# Minibinder variants against a Streptomyces ricin B lectin domain

A leucine, the last of three in a row on one strand, stood out in the binding site on this ricin B lectin domain-containing protein from Streptomyces. Two helices of the 80-residue starting minibinder met it. The structures and binding effects described here are plausible, but all were computed rather than measured.

Target: MSTEGTYTPFGGELERGVKYAVQWRADPRYVLCGDLTHGVVDVRDRATAAERDYAWHIDAATGTVTLAAAADEHTPRVLTLLLGRTGLRPVLRRLVSPRVSTQRWNWTGRALMSHNQPADDKLAVHVGDRSADGGYGLRMVLPTGGVPAHEWQLLRSAA

Starting binder: SNDPYRLTFPQVRRLALDRLRAVVKDAKENGLKAADIAEDVYGDDDDGDNDPSGTPEFKAQVAGLRQEIKDPIAEIAAQE

The predicted pose of the binder on its target:
Amino acid sequence: MSTEGTYTPFGGELERGVKYAVQWRADPRYVLCGDLTHGVVDVRDRATAAERDYAWHIDAATGTVTLAAAADEHTPRVLTLLLGRTGLRPVLRRLVSPRVSTQRWNWTGRALMSHNQPADDKLAVHVGDRSADGGYGLRMVLPTGGVPAHEWQLLRSAA
Amino acid sequence: SNDPYRLTFPQVRRLALDRLRAVVKDAKENGLKAADIAEDVYGDDDDGDNDPSGTPEFKAQVAGLRQEIKDPIAEIAAQE
């Protein structure tokens, strides 16, 4: 019996090389997705998204969040905090170094947080406005307890 | 137009400058070149104009900030 491609709720210690989906708690149909071609990150319905767009490696030791489809490439693509045209936002960019603070993240069990520098300025990845294609964009916010829009559930792939 | 989760411009400025400082420090400590980190700091991002939560004033302030942080990166690159 194959469990490849099956994703189940996960709350344990993160394991290197394991694929995770990052599911939005407010609407579990949706997961964090990356687009290698355009370097964008958004939130799309998992039922219609390709696994290569929503499967992530999350490395607690380095804080890197890598799109798994590109993990074996010479230059992996990782979640990156960018000063974009409308403010601070998460994007997908080439890994420069595991120590670069804009490419380091902390998973709290419910939130995906930018690396703490300084402590009072941790930002959470938050679901933003609905896009024309039926998904959602993302933004960075200072976290507030009990706000579903920046709360996530990891799903672990059996493969 | 009143979004309780949107960062104010002073918050964005403080956070962006703290990040730039960290990125410059990372570059020095790890032997990285300015070109290797430039995409992380102010890479091109064309979909920001479609963000309905930002006011024109806020977007102009962010544009000024983006220009402001380019000068330190360019100075580092010129020394390499």

Each mutant was made from, and compared with, the working design, meaning the best binder up to that point. All substitutions were in the binder.

## 1. L20F and D26E

In binder helix 1, Leu20 had no lasting contact, while Asp26 touched target Val100 and hydrogen-bonded to the Ser101 backbone. Binding after L20F and D26E was predicted to be stronger, and both were kept. Phe20 lay against target Leu83 and Thr102, and Glu26 formed a salt bridge with target Arg99. Added nonpolar burial, the charge pair or both may have helped.

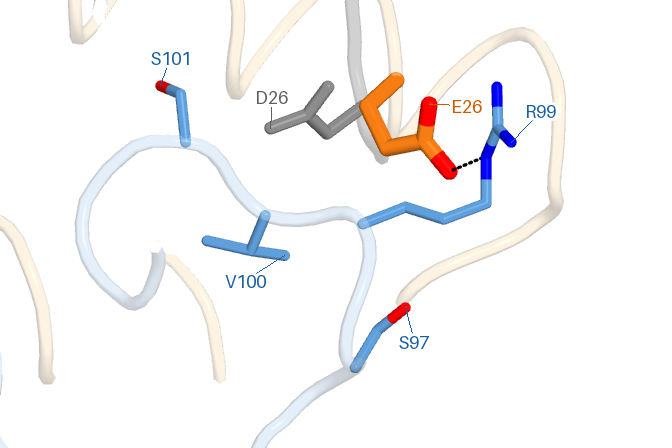
D26E, with the old side chain in gray, the new one in orange and target Ser97, Arg99, Val100 and Ser101 in blue. Only one of the repeated predictions is pictured each time, with dashes for its possible hydrogen bonds; the text follows the consensus of the predictions, so the two can differ.

## 2. D18R and N50D

Binder Asp18 sat near the like-charged target Asp121, and Asn50, in a binder loop, grazed target Asp129. In the working design, the pair seemed inconsequential for predicted binding and was dropped. Arg18 met target Pro118 and paired with Asp120, while Asp50 found no steady partner. The contacts did not explain why better charge matching brought no gain.

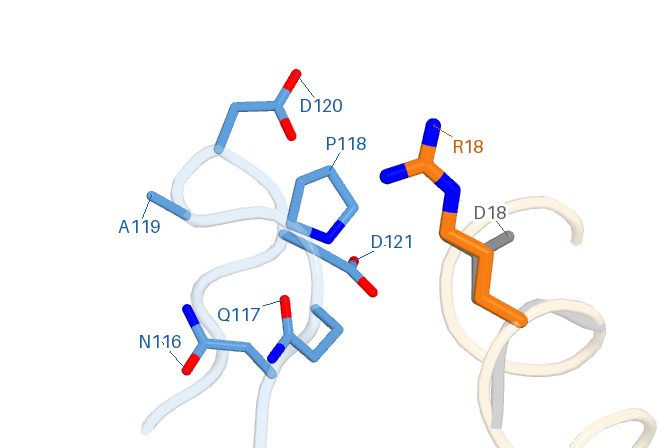
D18R beside the target stretch from Asn116 to Asp121.

## 3. L17I and D40A

Binder Leu17 made no consistent contact, and Asp40, in helix 2, hydrogen-bonded to target Thr102. Introduced together, the substitutions were a neutral change for modelled binding, and neither was kept. Ile17 stayed off the interface. Ala40 touched target Gln103 and used its backbone to bond to Thr102, suggesting that the carboxylate was dispensable.

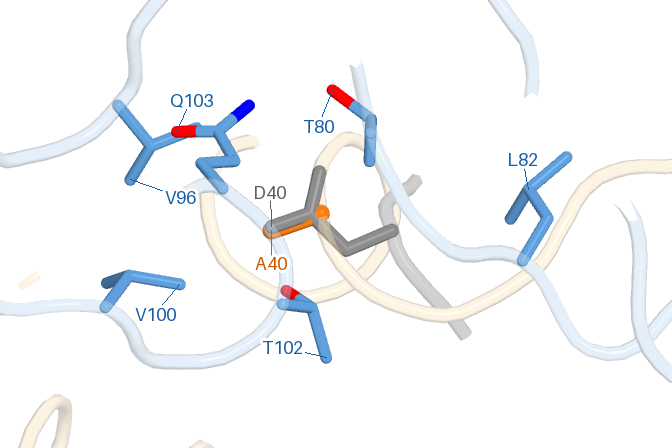
D40A among target Leu82, Val96, Thr102 and Gln103.

## 4. E26W and L32Y

Binder Glu26 paired with target Arg99, and Leu32, in the following binder loop, rested on target Ser97. For this mutant, predicted binding deteriorated, so the working design stood. Trp26 lay on target Ser97 and Val100, while Tyr32 touched target Val96 and bonded to its backbone. The aromatic contacts may not have repaid the lost salt bridge, though neither substitution was tested alone.

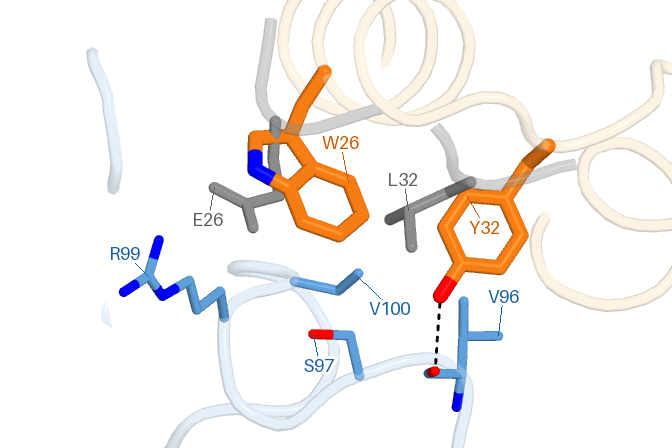
E26W and L32Y with target Val96, Ser97, Arg99 and Val100.

## 5. K25R and A74K

Neither Lys25 in binder helix 1 nor Ala74 in helix 3 steadily touched the target. The computed verdict was reduced binding, and the pair was discarded. The new side chains also lacked partners. Binder Glu26 stopped packing against target Arg99, but the contacts offered no direct explanation.

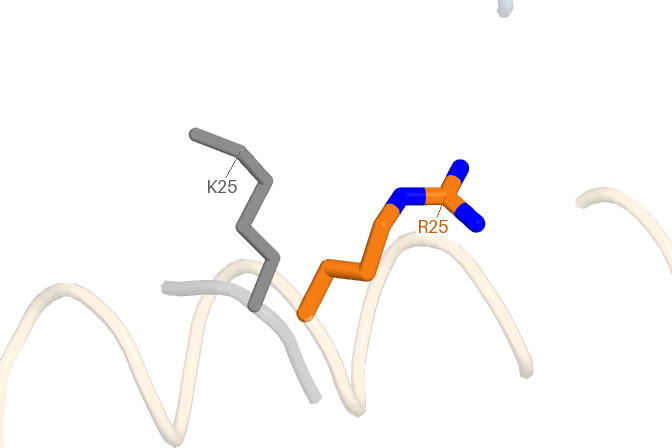
K25R, with no target residue near enough to draw.

## 6. L7Y and D36K

Leu7, in the binder's opening loop, nestled against target Val141 and Leu142, and binder Asp36 touched target Val96. Binding after these substitutions was predicted to be far weaker, and both were rejected. The complex could not be modelled reliably, so the new contacts and the cause remained unknown.

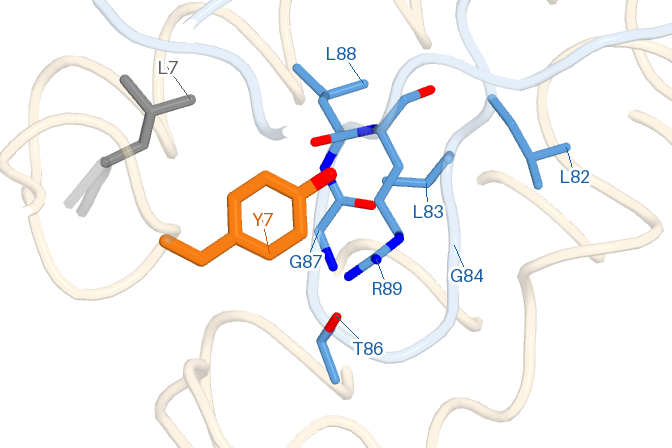
L7Y laid onto the earlier design's pose, with target Leu82, Leu83, Leu88 and Arg89.

## 7. D44Q and D45E

In the loop after binder helix 2, the Asp44 backbone bonded to target Arg93. Binder Asp45 touched target Leu82 and Gly84 and held Arg85 by a salt bridge and a hydrogen bond. The substitutions appeared unfavorable to predicted binding and were left out. Gln44 lost steady contact, and Glu45 only brushed the two target arginines. A looser hold on this basic patch was a plausible cause.

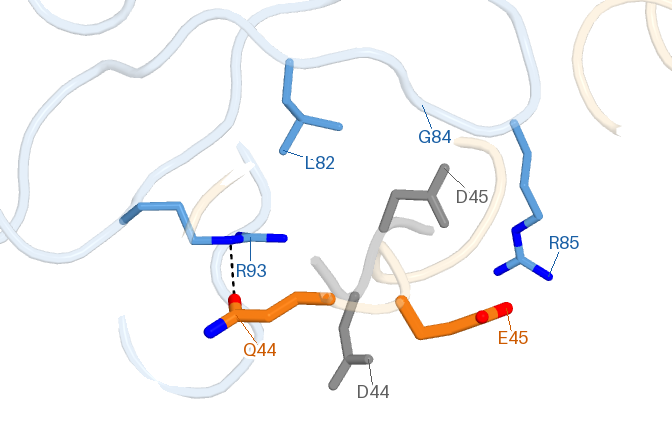
D44Q and D45E near target Leu82, Gly84, Arg85 and Arg93.

## 8. L15K

Leu15 in binder helix 1 lay against target Leu88 and Leu142. Introduced into this binder, L15K was a large setback for predicted binding and was not kept. The binder shifted, with Lys15 still touching target Leu88 and now bonding to the His115 backbone. Placing a charge among leucines probably cost more than that bond returned.

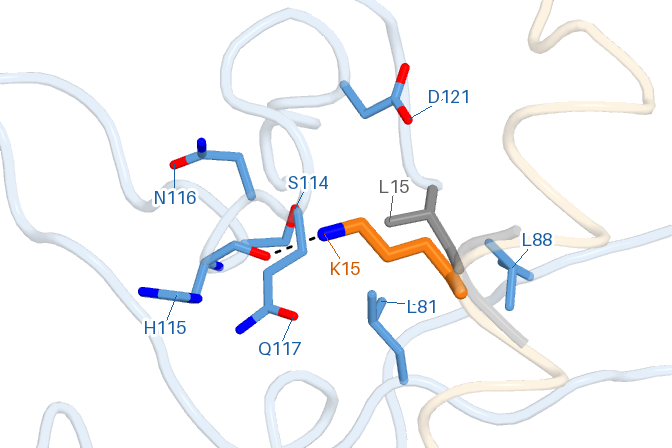
L15K, with the old binder laid onto the new pose, near target Leu88, His115 and Asp121.

## 9. D40L

Binder Asp40 still hydrogen-bonded to target Thr102. For the D40L mutant, predicted binding improved, and it became the working design. Leu40 settled against target Val96 and Gln103, and binder Phe20 now also reached target Leu81 and Leu82. Since alanine had brought no gain in mutant 3, the larger nonpolar surface probably mattered more than removing the charge.

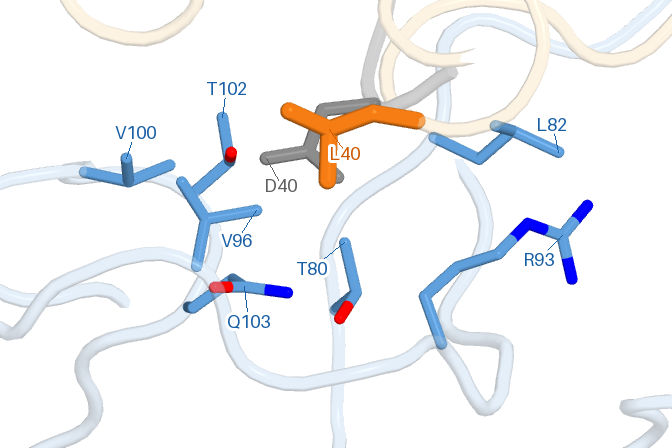
D40L among target Leu82, Val96, Thr102 and Gln103.

## 10. F20G

Binder Phe20 covered target Leu81, Leu82, Leu83, Leu88 and Thr102. The modelled verdict on F20G was reduced binding, so phenylalanine stayed. Gly20 made no lasting contact. It presumably left the leucine cluster uncovered, and glycine also tends to destabilize helices.

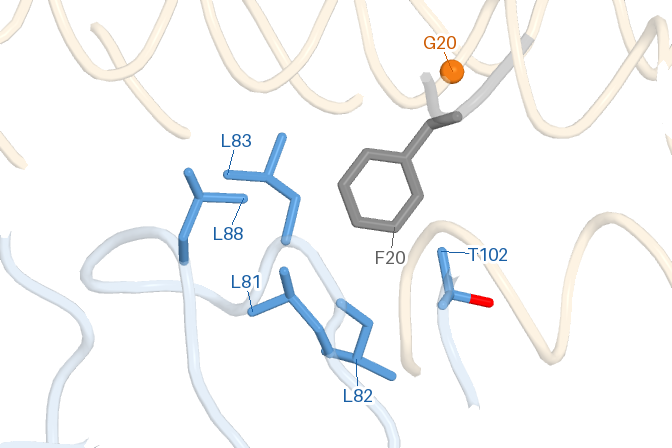
F20G facing target Leu81, Leu82, Leu83, Leu88 and Thr102.

## 11. V41L and D44N

Binder Val41 shared a backbone-to-backbone hydrogen bond with target Leu83, and binder Asp44 now just skimmed target Arg85. Binding after V41L and D44N was computed to be weaker, and neither was retained. Leu41 kept the bond and Asn44 grazed target Arg93, but binder Phe20 lost target Leu81, Leu82 and Leu83. That disturbed packing may have been responsible.

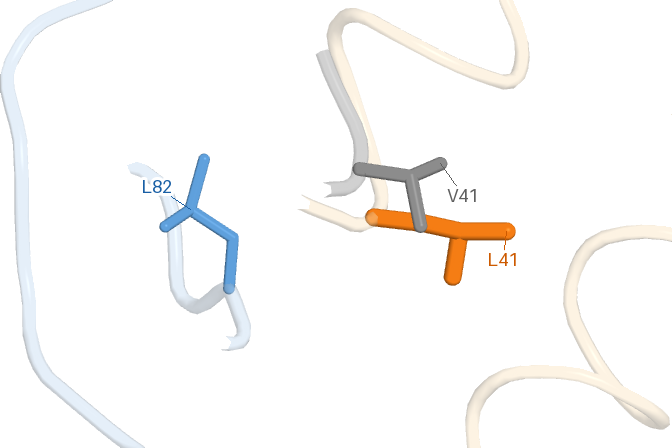
V41L next to target Leu82.

## 12. F20H

The ring of binder Phe20 sat on the target's leucine cluster and Thr102. Placed in the working design, F20H seemed unfavorable to predicted binding and was set aside. His20 held no steady contact. Together with the glycine result, this suggested that the site needed nonpolar bulk, which a smaller, polar ring could not supply.

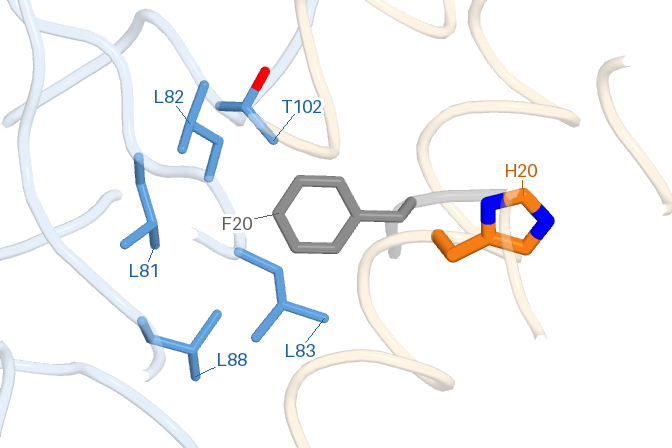
F20H facing target Leu81, Leu82, Leu83, Leu88 and Thr102.

## 13. V23Q and D49L

Binder Val23 touched target Val100 and Thr102, while binder Asp49 touched target Thr86 and paired with Arg89. Together the substitutions were a large setback for modelled binding and were discarded. Gln23 kept those neighbors and added a hydrogen bond to target Ser101, whereas Leu49 only brushed target Ser131. The lost salt bridge, partial burial of a polar amide or both could have been to blame.

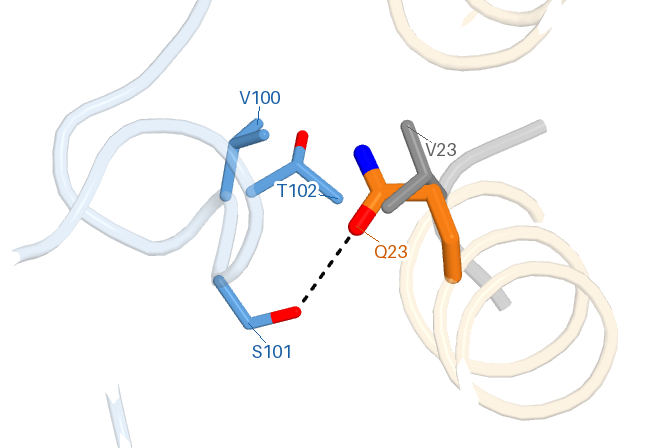
V23Q with target Val100, Ser101 and Thr102.

## 14. V41L

Binder Val41, bonded through its backbone to target Leu83, was now replaced alone. For this mutant, predicted binding deteriorated, and valine stayed. The bond survived, but binder Phe20 lost target Leu81 and Leu88. The longer side chain may have crowded its surroundings, which could also account for mutant 11.

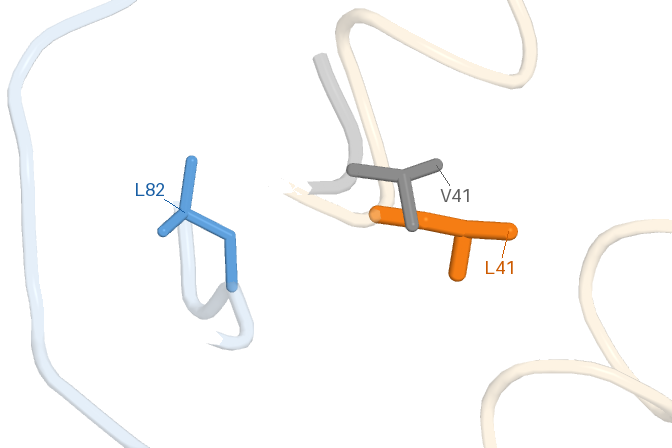
V41L beside target Leu82.

## 15. L40A and V41L

Binder Leu40 rested on target Val96 and Gln103, while its neighbor Val41 bonded to target Leu83. The computed verdict was roughly unchanged binding, so the working design stood. Ala40 made only glancing contacts, and Leu41 kept its bond and reached target Thr102. Because V41L alone had fared worse, a smaller neighbor may have made room for it.

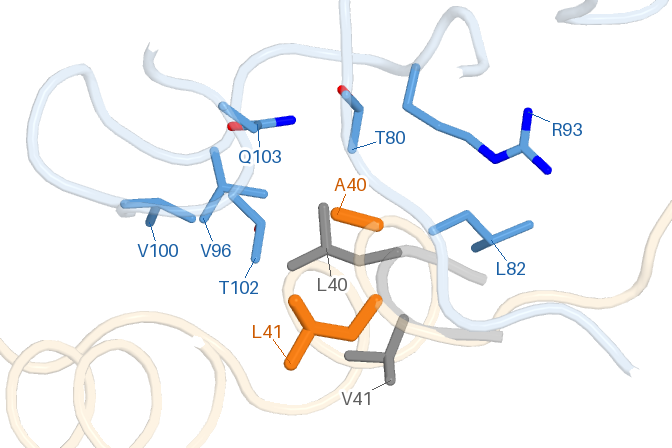
L40A and V41L among target Leu82, Val96, Thr102 and Gln103.

## 16. R14I and Y42L

Binder Arg14 formed a salt bridge with target Asp121, and Tyr42 in binder helix 2 lightly touched target Leu82 and Leu83. Binding after R14I and Y42L was predicted to be stronger, and both were kept. Ile14 had no steady partner, while Leu42 fitted against target Leu83. Elsewhere, binder Val12 gained target Leu88. Closer nonpolar packing may have outweighed the lost bridge, but neither substitution could be credited separately.

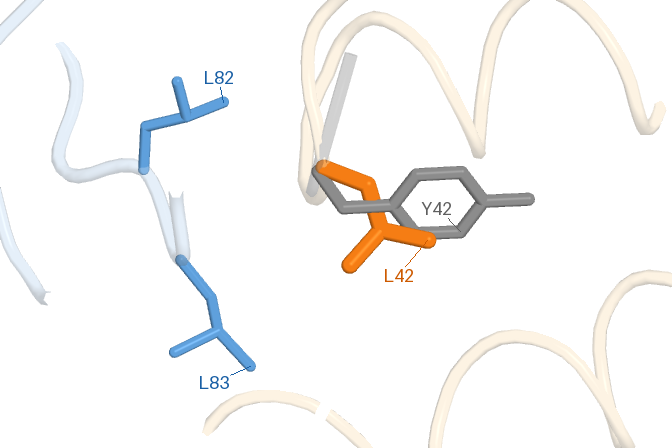
Y42L with target Leu82 and Leu83.

## 17. R19H

Arg19 in binder helix 1 hydrogen-bonded to target Ser101 and Ser114 and leaned on Asn116. In the working design, R19H appeared unfavorable to predicted binding, so arginine remained. His19 bonded to target Ser101 and Asn116 but missed Ser114 and the Ser101 backbone. Histidine was probably too short to span both serines.

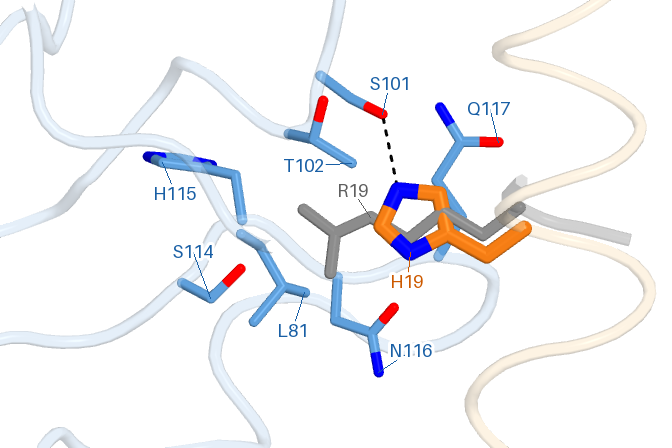
R19H near target Ser101, Ser114 and Asn116.

## The resulting design

Mutant 16 was the best overall, carrying R14I, L20F, D26E, D40L and Y42L. It was predicted to bind far better than the start, and its interface was modelled with confidence.

Final binder: SNDPYRLTFPQVRILALDRFRAVVKEAKENGLKAADIAELVLGDDDDGDNDPSGTPEFKAQVAGLRQEIKDPIAEIAAQE

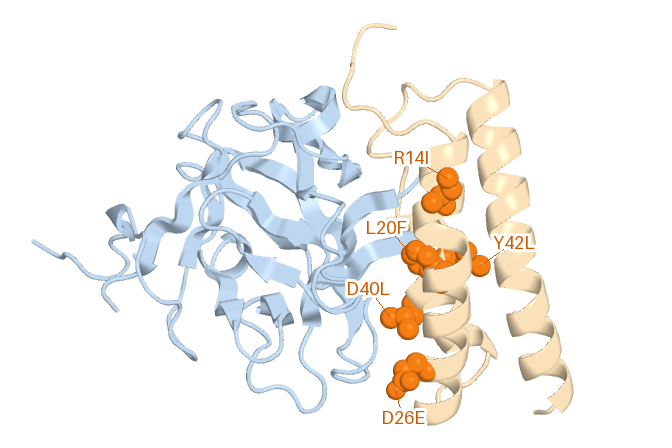
The final complex, with the target pale blue, the binder pale orange and side chains that differ from the start as orange spheres.

## What the target wanted

The predictions favored nonpolar cover for the target's leucine cluster around Leu83, supplied by binder Phe20, Leu42 and Leu65. They also favored leucines at binder positions 15 and 40, which ended up against target Leu123 and Val96 respectively. At binder position 19, a long hydrogen-bond donor suited the target's serines. The best design met target Arg99 and Arg85 with the acidic Glu26 and Asp45, although those positions were only varied alongside others.

The predictions disfavored lysine at binder position 15, histidine at 19, glycine or histidine at 20, and leucine at 41 next to Leu40. Binder Leu7, Val23, Asp36 and Asp49 also called for caution, since the double mutants replacing them lost much predicted binding.